The target is a DUF1508 domain-containing protein from the Mycobacteriaceae. The site of interest runs along a helix and spills onto neighbouring loops and strands.

Target sequence: MYFTVTVTGDANRFPTWALYGDNHQMVAWAGEGFDSQSNATRAATAFKSGAATARYETFQDSGGSWRWRAWRSSDKVAASGESFDSRHNAERAAENVRANAPYATGP

The starting binder is an antibody Fv: VH: QVQLVQSGAEVKKPGASVKVSCKASGYTFTQYFINWVRQAPGQGLEWMGEIETQGGGHYYDEKFQGRVTMTRDTSISTAYMELSRLRSDDTAVYYCARSRFLPPFSFDYWGQGTTVTVSS VL: DIQMTQSPSFLSASVGDRVTITCRASQSITNDLAWYQQKPEKAPKRLIYKASSLASGVPSRFSGSGSGTEFTLTISSLQPEDFATYYCQQNYSSPHTFGQGTKLEIK

This is the structural model for those sequences.
């Protein structure tokens, strides 16, 4: 896994962080934009360090697909990079991030 | 009542090292950055770097790269700043200050400061 | 690095005066600007964050404005306890640079 800090969005592009698997699929992202790449990097560093102890929640989106998000206290610190066809697949994806994000390269 | 309490004043010779401590209370230490800022006599504030307290990751100002080390001990909610190869222009008051892991990143609480005097 | 330039460097004023201090960034920092007050031999105290948000416990006579590259701190009616040095700081990117300070003295 490796973190990147990138600009995302089509109309209102903003810095954010993303976490990629070794197959170059986006497995997680910040779930929000930041005003600068420096501040996105700061947030990614914090998620990386807290990923093992964060609370991971799976849920269905409005389209019926499964997703996950991570919380530290009341703060949403990460979101899944993709959607899943089952709760089980979303739970496995979240567990993969929890276990491996602390050892990822970067941000 | 958030509080950051720093170690006492230090007098050092050129070439020595100093290690300043910053003990946190009244909040969850591992949910905030600790920043280090110094102020030479009669001068302005100078940001030195930050430490992410959960994992110990850090970012140093280029000016201090190779001379500064920022660490923490989460078991006693304490951050440390060590400055090596001291010279007379390192004479300053050294502050710790906390900032959030999410915006806003401004420094909401500061330690009382630690005076470090480097005399030849 | 982002340079922060305060003006004036020194200001003499009377109790009851309206005081304005200016801070200019060398590039846009959005609204990611804080103001601090420092009294002699004391730690700085945050007054304003995100350019215009008043920090908890700070008197309402303090206000901040601006975005992009130009920012102001205003004290609407100067009190005896407001004679101090004031610093702006950008939190847009590392390193988190400060302005050189503005010393406010009694006339």
């Amino acid at each position: 896994m490796y973190f990147t800090v990138t600009v995302t969005g089509d109309a209102n592009r903003f810095p954010t962080w993303a976490l990629y698997g070794d197959n170059h699929q986006m497995v997680a992202w910040a779930g929000e934009g930041f005003d600068s790449q420096s501040n996105a990097t700061r947030a990614a560093t914090a998620f990386k360090s807290g990923a093992a102890t964060a609370r991971y929640e799976t849920f269905q989106d409005s389209g019926g697909s499964w997703r996950w998000r991570a919380w530290r206290s009341s703060d949403k610190v990460a979101a899944s990079g993709e959607s899943f066809d089952s709760r089980h697949n979303a739970e496995r994806a979240a567990e993969n991030v929890r276990a491996n994000a602390p050892y990822a390269t970067g941000p | 009542q958030v509080q950051l309490v720093q170690s006492g004043a230090e007098v050092k010779k050129p070439g020595a090292s100093v290690k300043v401590s910053c003990k946190a209370s009244g909040y969850t230490f591992t949910q905030y950055f600790i920043n280090w800022v110094r102020q030479a006599p009669g001068q302005g504030l100078e940001w030195m770097g930050e430490i992410e307290t959960q994992g110990g990751g850090h970012y140093y100002d280029e000016k201090f790269q190779g001379r500064v080390t920022m660490t923490r001990d989460t078991s006693i909610s304490t951050a440390y700043m060590e400055l090596s190869r001291l010279r007379s222009d390192d004479t300053a008051v050294y502050y710790c200050a906390r900032s959030r892991f999410l915006p806003p990143f401004s420094f909401d609480y500061w330690g009382q400061g630690t005076t470090v005097t480097v005399s030849s | 690095d982002i340079q922060m330039t305060q003006s004036p460097s020194f200001l003499s004023a009377s109790v009851g005066d309206r005081v304005t201090i200016t801070c200019r960034a060398s590039q846009s920092i959005t609204n990611d600007l804080a103001w601090y007050q420092q009294k002699p031999e004391k730690a700085p105290k945050r007054l304003i964050y995100k350019a215009s948000s008043l920090a908890s416990g700070v008197p309402s006579r303090f206000s901040g404005s601006g975005s992009g590259t130009e920012f102001t701190l205003t004290i609407s009616s100067l009190q005896p306890e407001d004679f101090a040095t004031y610093y702006c700081q950008q939190n847009y990117s590392s390193p988190h640079t400060f302005g050189q300070g503005t010393k406010l003295e009694i006339k």

Binder residues carry H: or L: for the heavy or light chain, target residues have no prefix, and numbering is sequential along each chain. Every structure and outcome here is computed, with nothing measured at the bench.

Each step modifies the best design so far, the incumbent. The starting design cannot be placed reliably on the target, so its residues have no contacts to report.

Step 1 is H:F33L, which trades an aromatic ring in CDR-H1 for a smaller, branched side chain. The variant's predicted affinity is lower than the incumbent's. Its placement is also uncertain, so contacts cannot explain the drop.

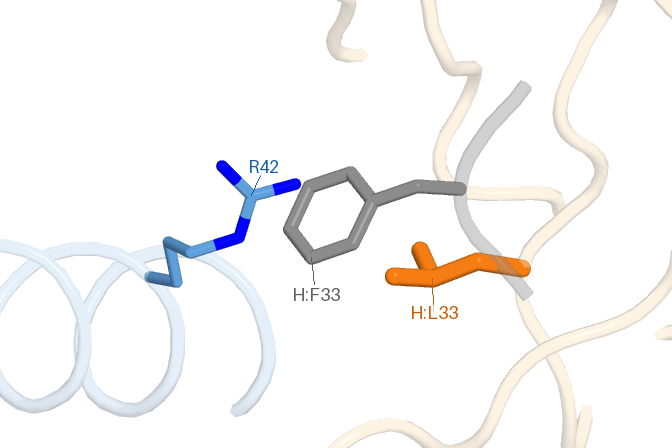
H:F33L near target Arg42, with the old side chain gray, the new one orange and target residues blue. Only one of the repeated predictions is pictured each time, with dashes for its possible hydrogen bonds; the text follows the consensus of the predictions, so the two can differ.

Step 2 pairs H:F101Y, adding a hydroxyl in CDR-H3, with L:K50N, removing a positive charge from CDR-L2. If these changes go ahead, the incumbent is expected to remain the better binder. No clear binding mode emerges, and neither change can be blamed alone.

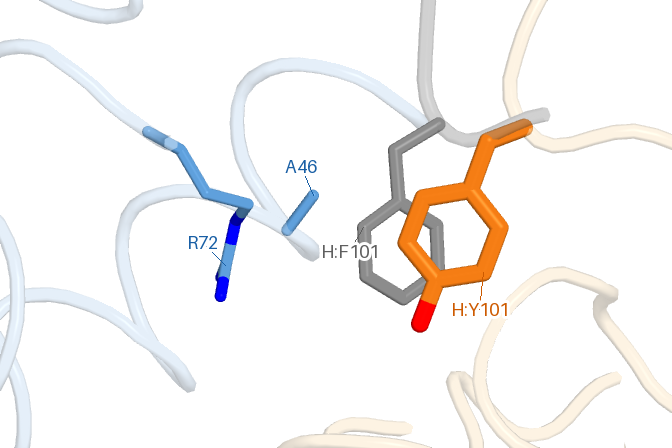
H:F101Y with target Ala46 and Arg72.

Step 3, H:E50T/L:T30R, takes an acid out of CDR-H2 and puts a long, basic side chain into CDR-L1. In silico, the pair should lower affinity. With the complex still unresolved, one change could be masking the other's effect.

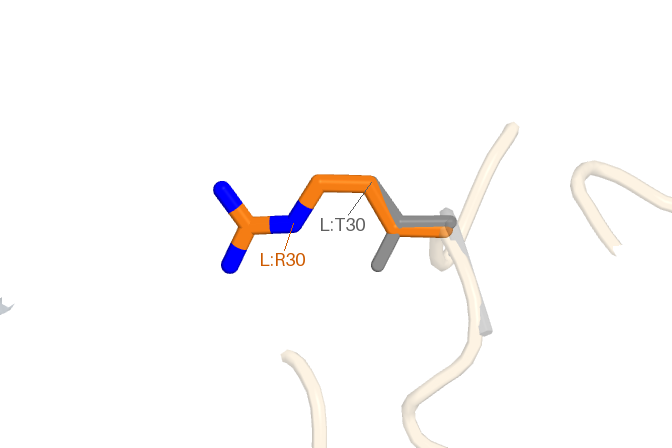
L:T30R, with the old binder laid onto the new pose and no target residue close enough to draw.

Step 4, L:Y92H, replaces a CDR-L3 tyrosine with a smaller, more polar ring. I'd call it a predicted loser for binding. There is no dependable geometry to say why.

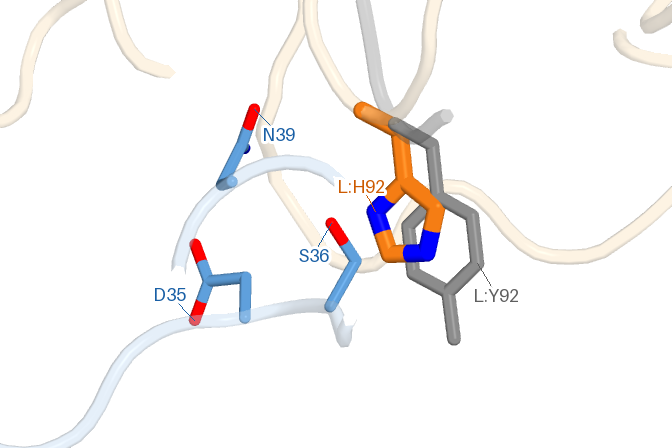
L:Y92H with target Asp35, Ser36 and Asn39.

Step 5, H:T30W, puts a bulky indole in place of a small polar side chain in CDR-H1. Against the incumbent, this variant loses on computed affinity. The added surface does not settle the antibody onto the target.

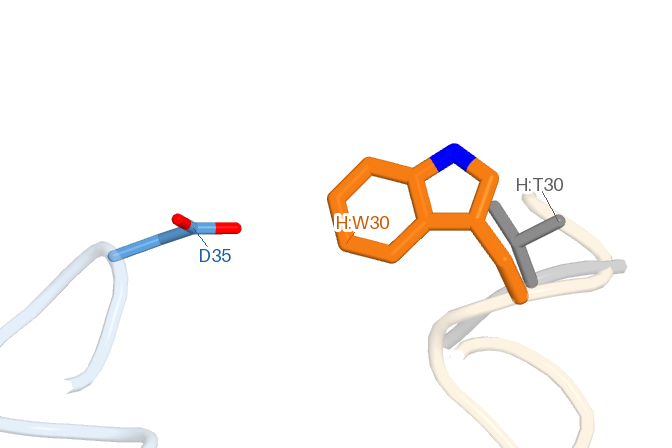
H:T30W with target Asp35, the old binder laid onto the new pose.

Step 6, H:L102G, strips a side chain from CDR-H3. Introduced into the incumbent, it produces a loss in modelled binding. Glycine may cost hydrophobic surface or loosen the loop, but the structure is too uncertain to tell.

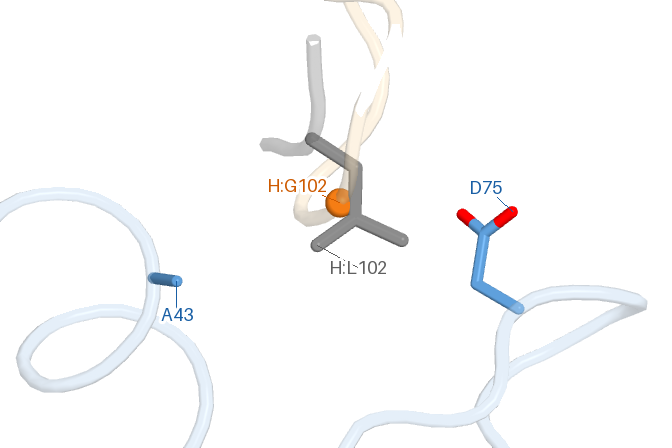
H:L102G with target Ala43 and Asp75.

Step 7, L:Y92T, gives the CDR-L3 position a short side chain that still bears a hydroxyl. Predicted affinity comes out lower, again without a trustworthy pose. Since neither histidine nor threonine can stand in, the large tyrosine ring may matter.

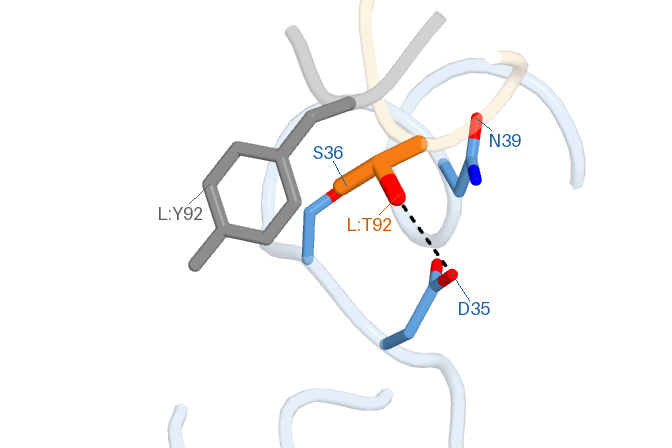
L:Y92T with target Asp35, Ser36 and Asn39.

Step 8, H:L102F, makes the CDR-H3 residue larger and aromatic. If it goes ahead, the incumbent is predicted to stay the stronger binder. Placement remains doubtful, though the glycine and phenylalanine results together suggest that leucine's size and shape suit this position.

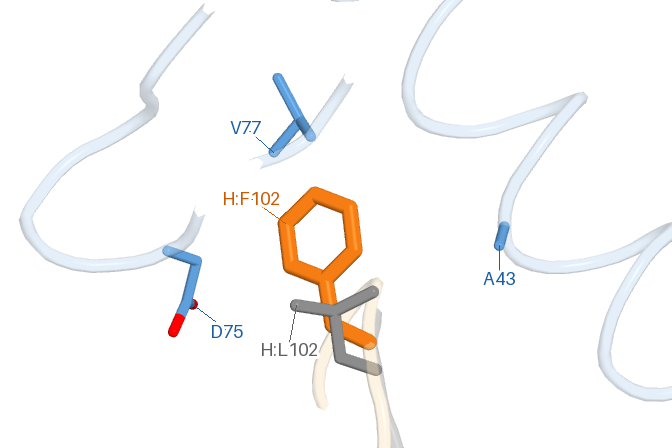
H:L102F with target Ala43, Asp75 and Val77.

Step 9, H:F33E/L:S93T, swaps the CDR-H1 ring for an acid and adds a methyl group in CDR-L3. By computation, this should weaken binding. No firm contacts are available to explain it, and the starting design stays in place.

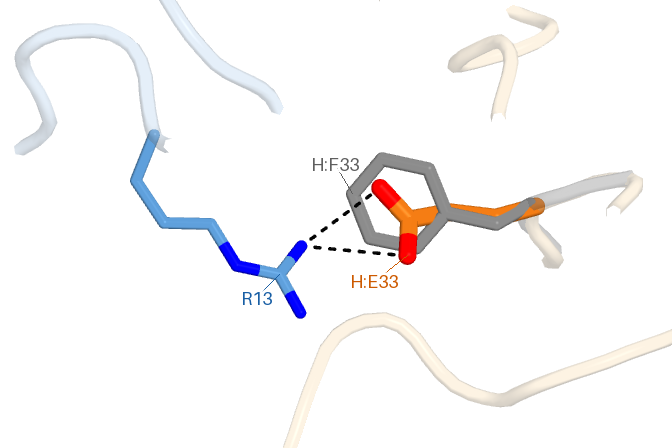
H:F33E with target Arg13, the old binder laid onto the new pose.

Step 10, L:T30K, replaces the CDR-L1 threonine with a long, flexible, positively charged side chain. I'd call it a winner for predicted binding by a wide margin, and it becomes the incumbent. The complex now has a well-defined pose, in which L:Lys30 lies against Asp35 and hydrogen-bonds to its backbone.

Lysine probably supplies reach that threonine lacks, and its charge may be welcome beside an acidic residue. Arginine is long and positive too, but in step 3 it came with the loss of H:Glu50, so the two are not fairly compared.

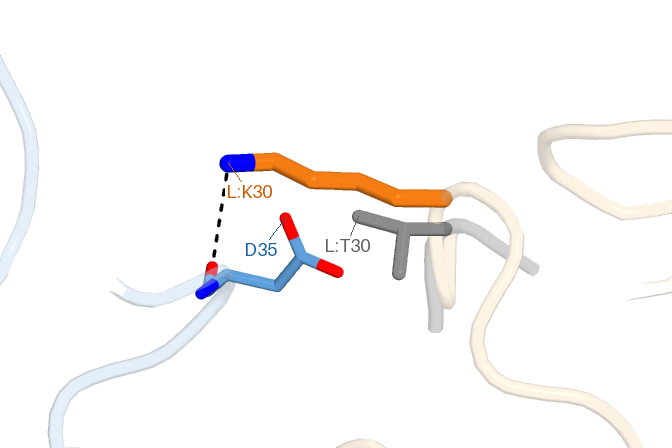
L:T30K with target Asp35.

Step 11 is H:E50Q/H:F101W. In the incumbent, H:Glu50 rests against Arg42 and forms a salt bridge with it, while H:Phe101 touches Ala46 and Arg72. The variant loses heavily on predicted affinity, and its pose is no longer reliable. Neutralizing the salt bridge, crowding the site with a larger ring, or both could be responsible.

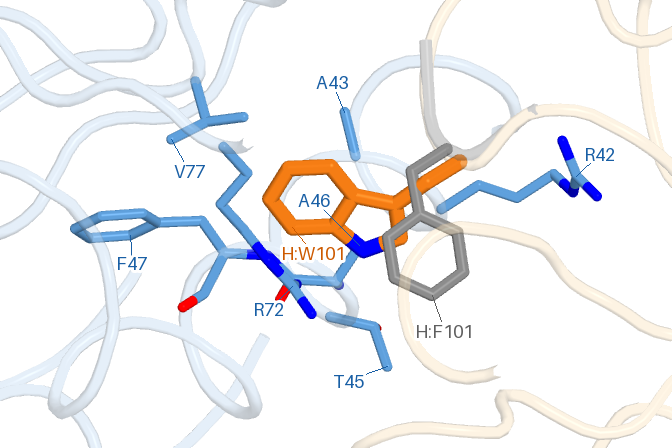
H:F101W laid onto the earlier design's pose, with target Arg42, Ala43, Thr45, Ala46, Phe47, Arg72 and Val77.

Step 12, H:R100E, reverses the charge of a CDR-H3 residue that forms a salt bridge with Asp75. Introduced into the incumbent, it produces a large loss in computed binding. The defined pose disappears, plausibly because an attraction has become a repulsion between acids.

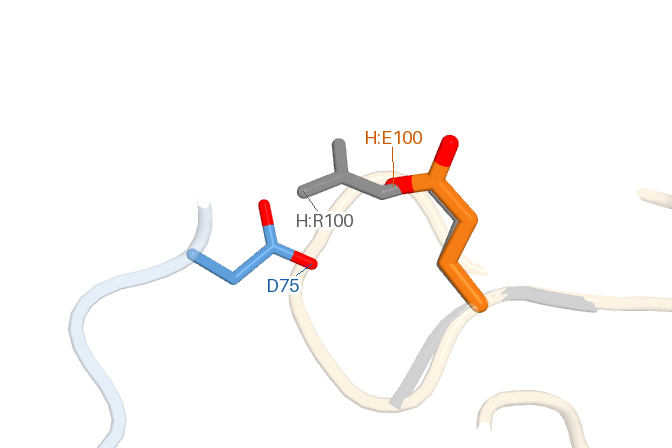
H:R100E laid onto the earlier design's pose, with target Asp75.

Step 13 is H:G55Q/L:D32H. H:Gly55 in CDR-H2 only grazes Ser49, and L:Asp32 in CDR-L1 sits against Asp35 despite their shared negative charge. Predicted affinity is far lower, and the antibody can no longer be placed with confidence. Removing a like-charge pairing sounds helpful, but histidine may fit poorly, or the heavy-chain loop may need its glycine.

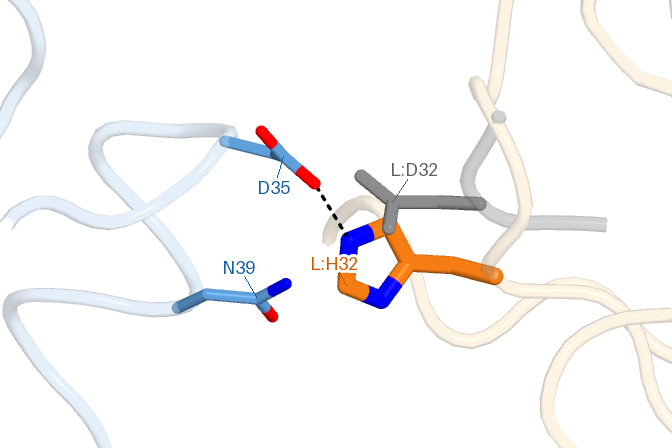
L:D32H with target Asp35 and Asn39.

Step 14, H:G57H, adds a side chain at a CDR-H2 position with no consistent target contact. With this change, the incumbent is predicted to be outperformed, so the variant takes over. H:His57 leans on Thr45 and hydrogen-bonds to Ser49. A polar ring seems well suited to these small, hydroxyl-bearing helix residues, extending the interface where glycine offered nothing.

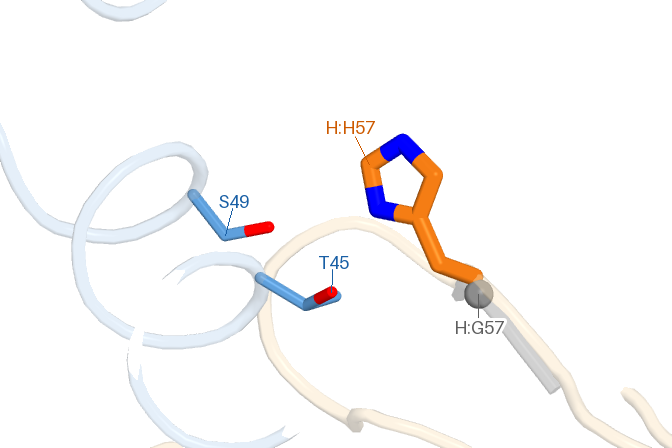
H:G57H with target Thr45 and Ser49.

Step 15, H:F101V/L:S94Q, shrinks the residue touching Ala46 and Arg72 and lengthens a CDR-L3 residue whose backbone hydrogen-bonds to Ser38. In silico, the pair should raise affinity, and both changes are carried forward.

H:Val101 keeps Ala46 but lets go of Arg72, while L:Gln94 preserves the backbone bond. Elsewhere, the backbone of H:Arg100 gains a hydrogen bond to Arg42, although H:Glu50 stops packing against Arg42 and H:Glu52 against Thr45. The smaller valine may let CDR-H3 seat better on the helix, but neither change is tested alone.

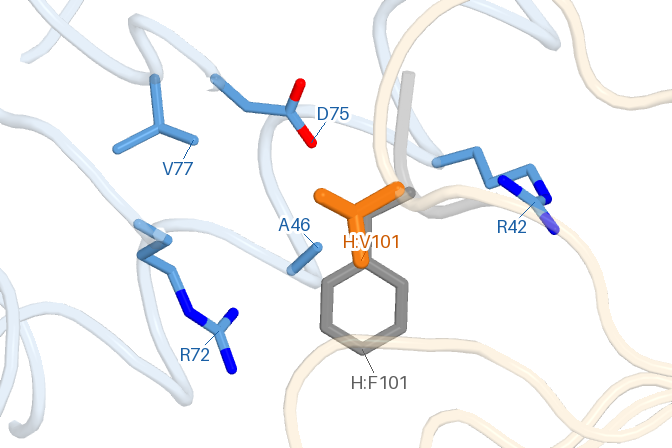
H:F101V with target Arg42, Ala46, Arg72, Asp75 and Val77.

Step 16, H:F33G, removes the ring that lies against Arg42. I'd call this a heavy loser for modelled binding, and no stable placement survives. Aromatic faces pair well with arginine's flat, charged end, an explanation that also fits the earlier leucine and glutamate variants.

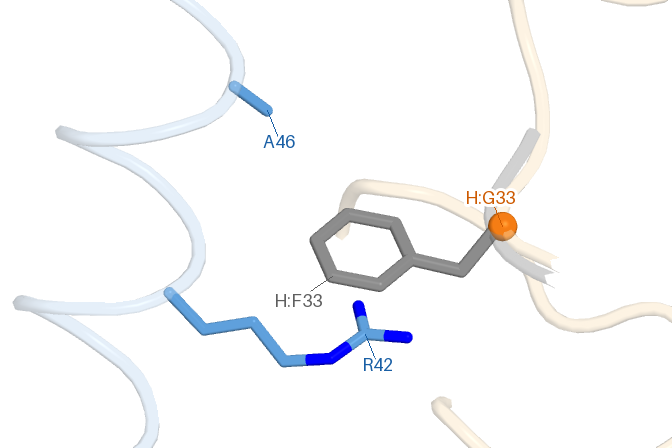
H:F33G laid onto the earlier design's pose, with target Arg42 and Ala46.

Step 17, H:G55L, puts a hydrophobic side chain where glycine just brushes Ser49. Against the incumbent, the variant loses badly on predicted affinity. Yet H:Leu55 now presses on Ser49, H:Phe33 reaches Ala46, H:Glu50 regains its packing with Arg42, and H:Glu52 shifts its packing from Ala46 to Ser49.

These contacts do not explain so large a drop. The loop may need a backbone shape that glycine adopts easily, which would agree with step 13.

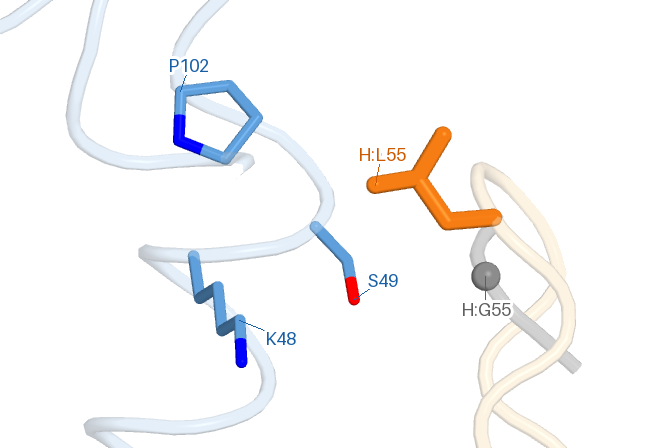
H:G55L with target Lys48, Ser49 and Pro102.

Step 18, H:Q54Y, replaces a CDR-H2 glutamine that rests on Ser49. Introduced into the incumbent, it produces a loss in expected binding and is dropped. H:Tyr54 touches Gly50 and Thr53 as well as Ser49, so lost contact is not the explanation. Perhaps this small, polar patch suits a flexible amide better than a rigid ring.

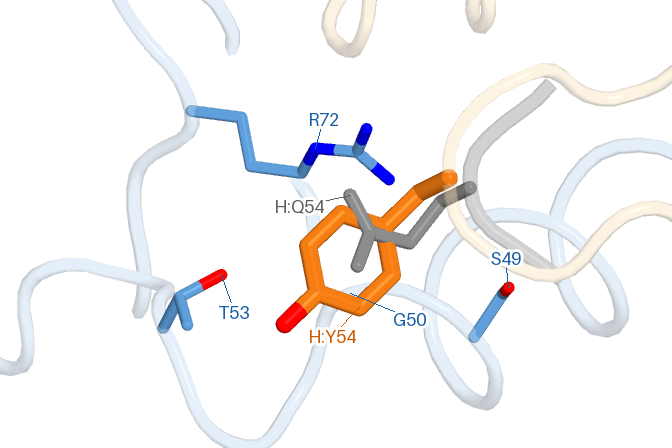
H:Q54Y with target Ser49, Gly50, Thr53 and Arg72.

The best design overall is H:G57H/H:F101V/L:T30K/L:S94Q. It has a confidently modelled interface and is predicted to bind far better than the start.

Its sequence: VH: QVQLVQSGAEVKKPGASVKVSCKASGYTFTQYFINWVRQAPGQGLEWMGEIETQGGHHYYDEKFQGRVTMTRDTSISTAYMELSRLRSDDTAVYYCARSRVLPPFSFDYWGQGTTVTVSS VL: DIQMTQSPSFLSASVGDRVTITCRASQSIKNDLAWYQQKPEKAPKRLIYKASSLASGVPSRFSGSGSGTEFTLTISSLQPEDFATYYCQQNYSQPHTFGQGTKLEIK

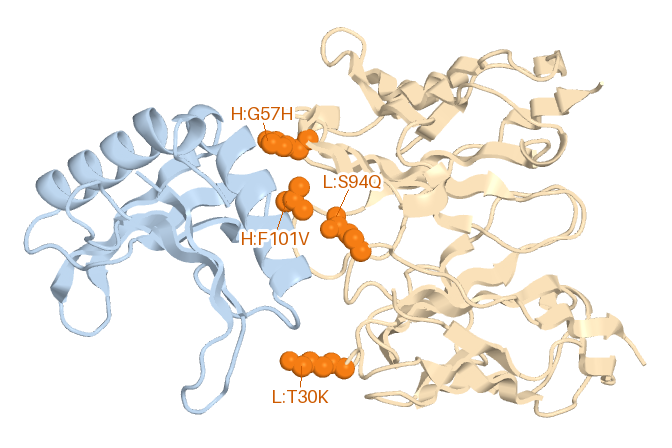
The final complex, with the target pale blue, the binder pale orange and side chains that differ from the start as orange spheres.

The predictions favor a binder that holds Asp35, Arg42 and Asp75 together. At Asp35, the clearest gain comes from the long, basic L:Lys30, with L:Lys50 supplying a salt bridge. L:Tyr92 covers Asp35 and Ser36 while its backbone bonds to Ser36 and Asn39. Arg42 appears to want an aromatic face at H:Phe33 and an acid at H:Glu50, although that acid is only ever changed alongside another residue. Asp75 calls for a positive partner at H:Arg100.

Around these anchors, the models favor moderate hydrophobic side chains, with H:Val101 on Ala46 and H:Leu102 on Phe34 and Asp75, plus a polar ring at H:His57 against Thr45. They argue against reversing the charge facing Asp75, removing the rings of H:Phe33 or L:Tyr92, and adding bulk at H:Gln54, H:Gly55 or H:Leu102. Near Ser49 in particular, touching more of the target does not guarantee stronger predicted binding.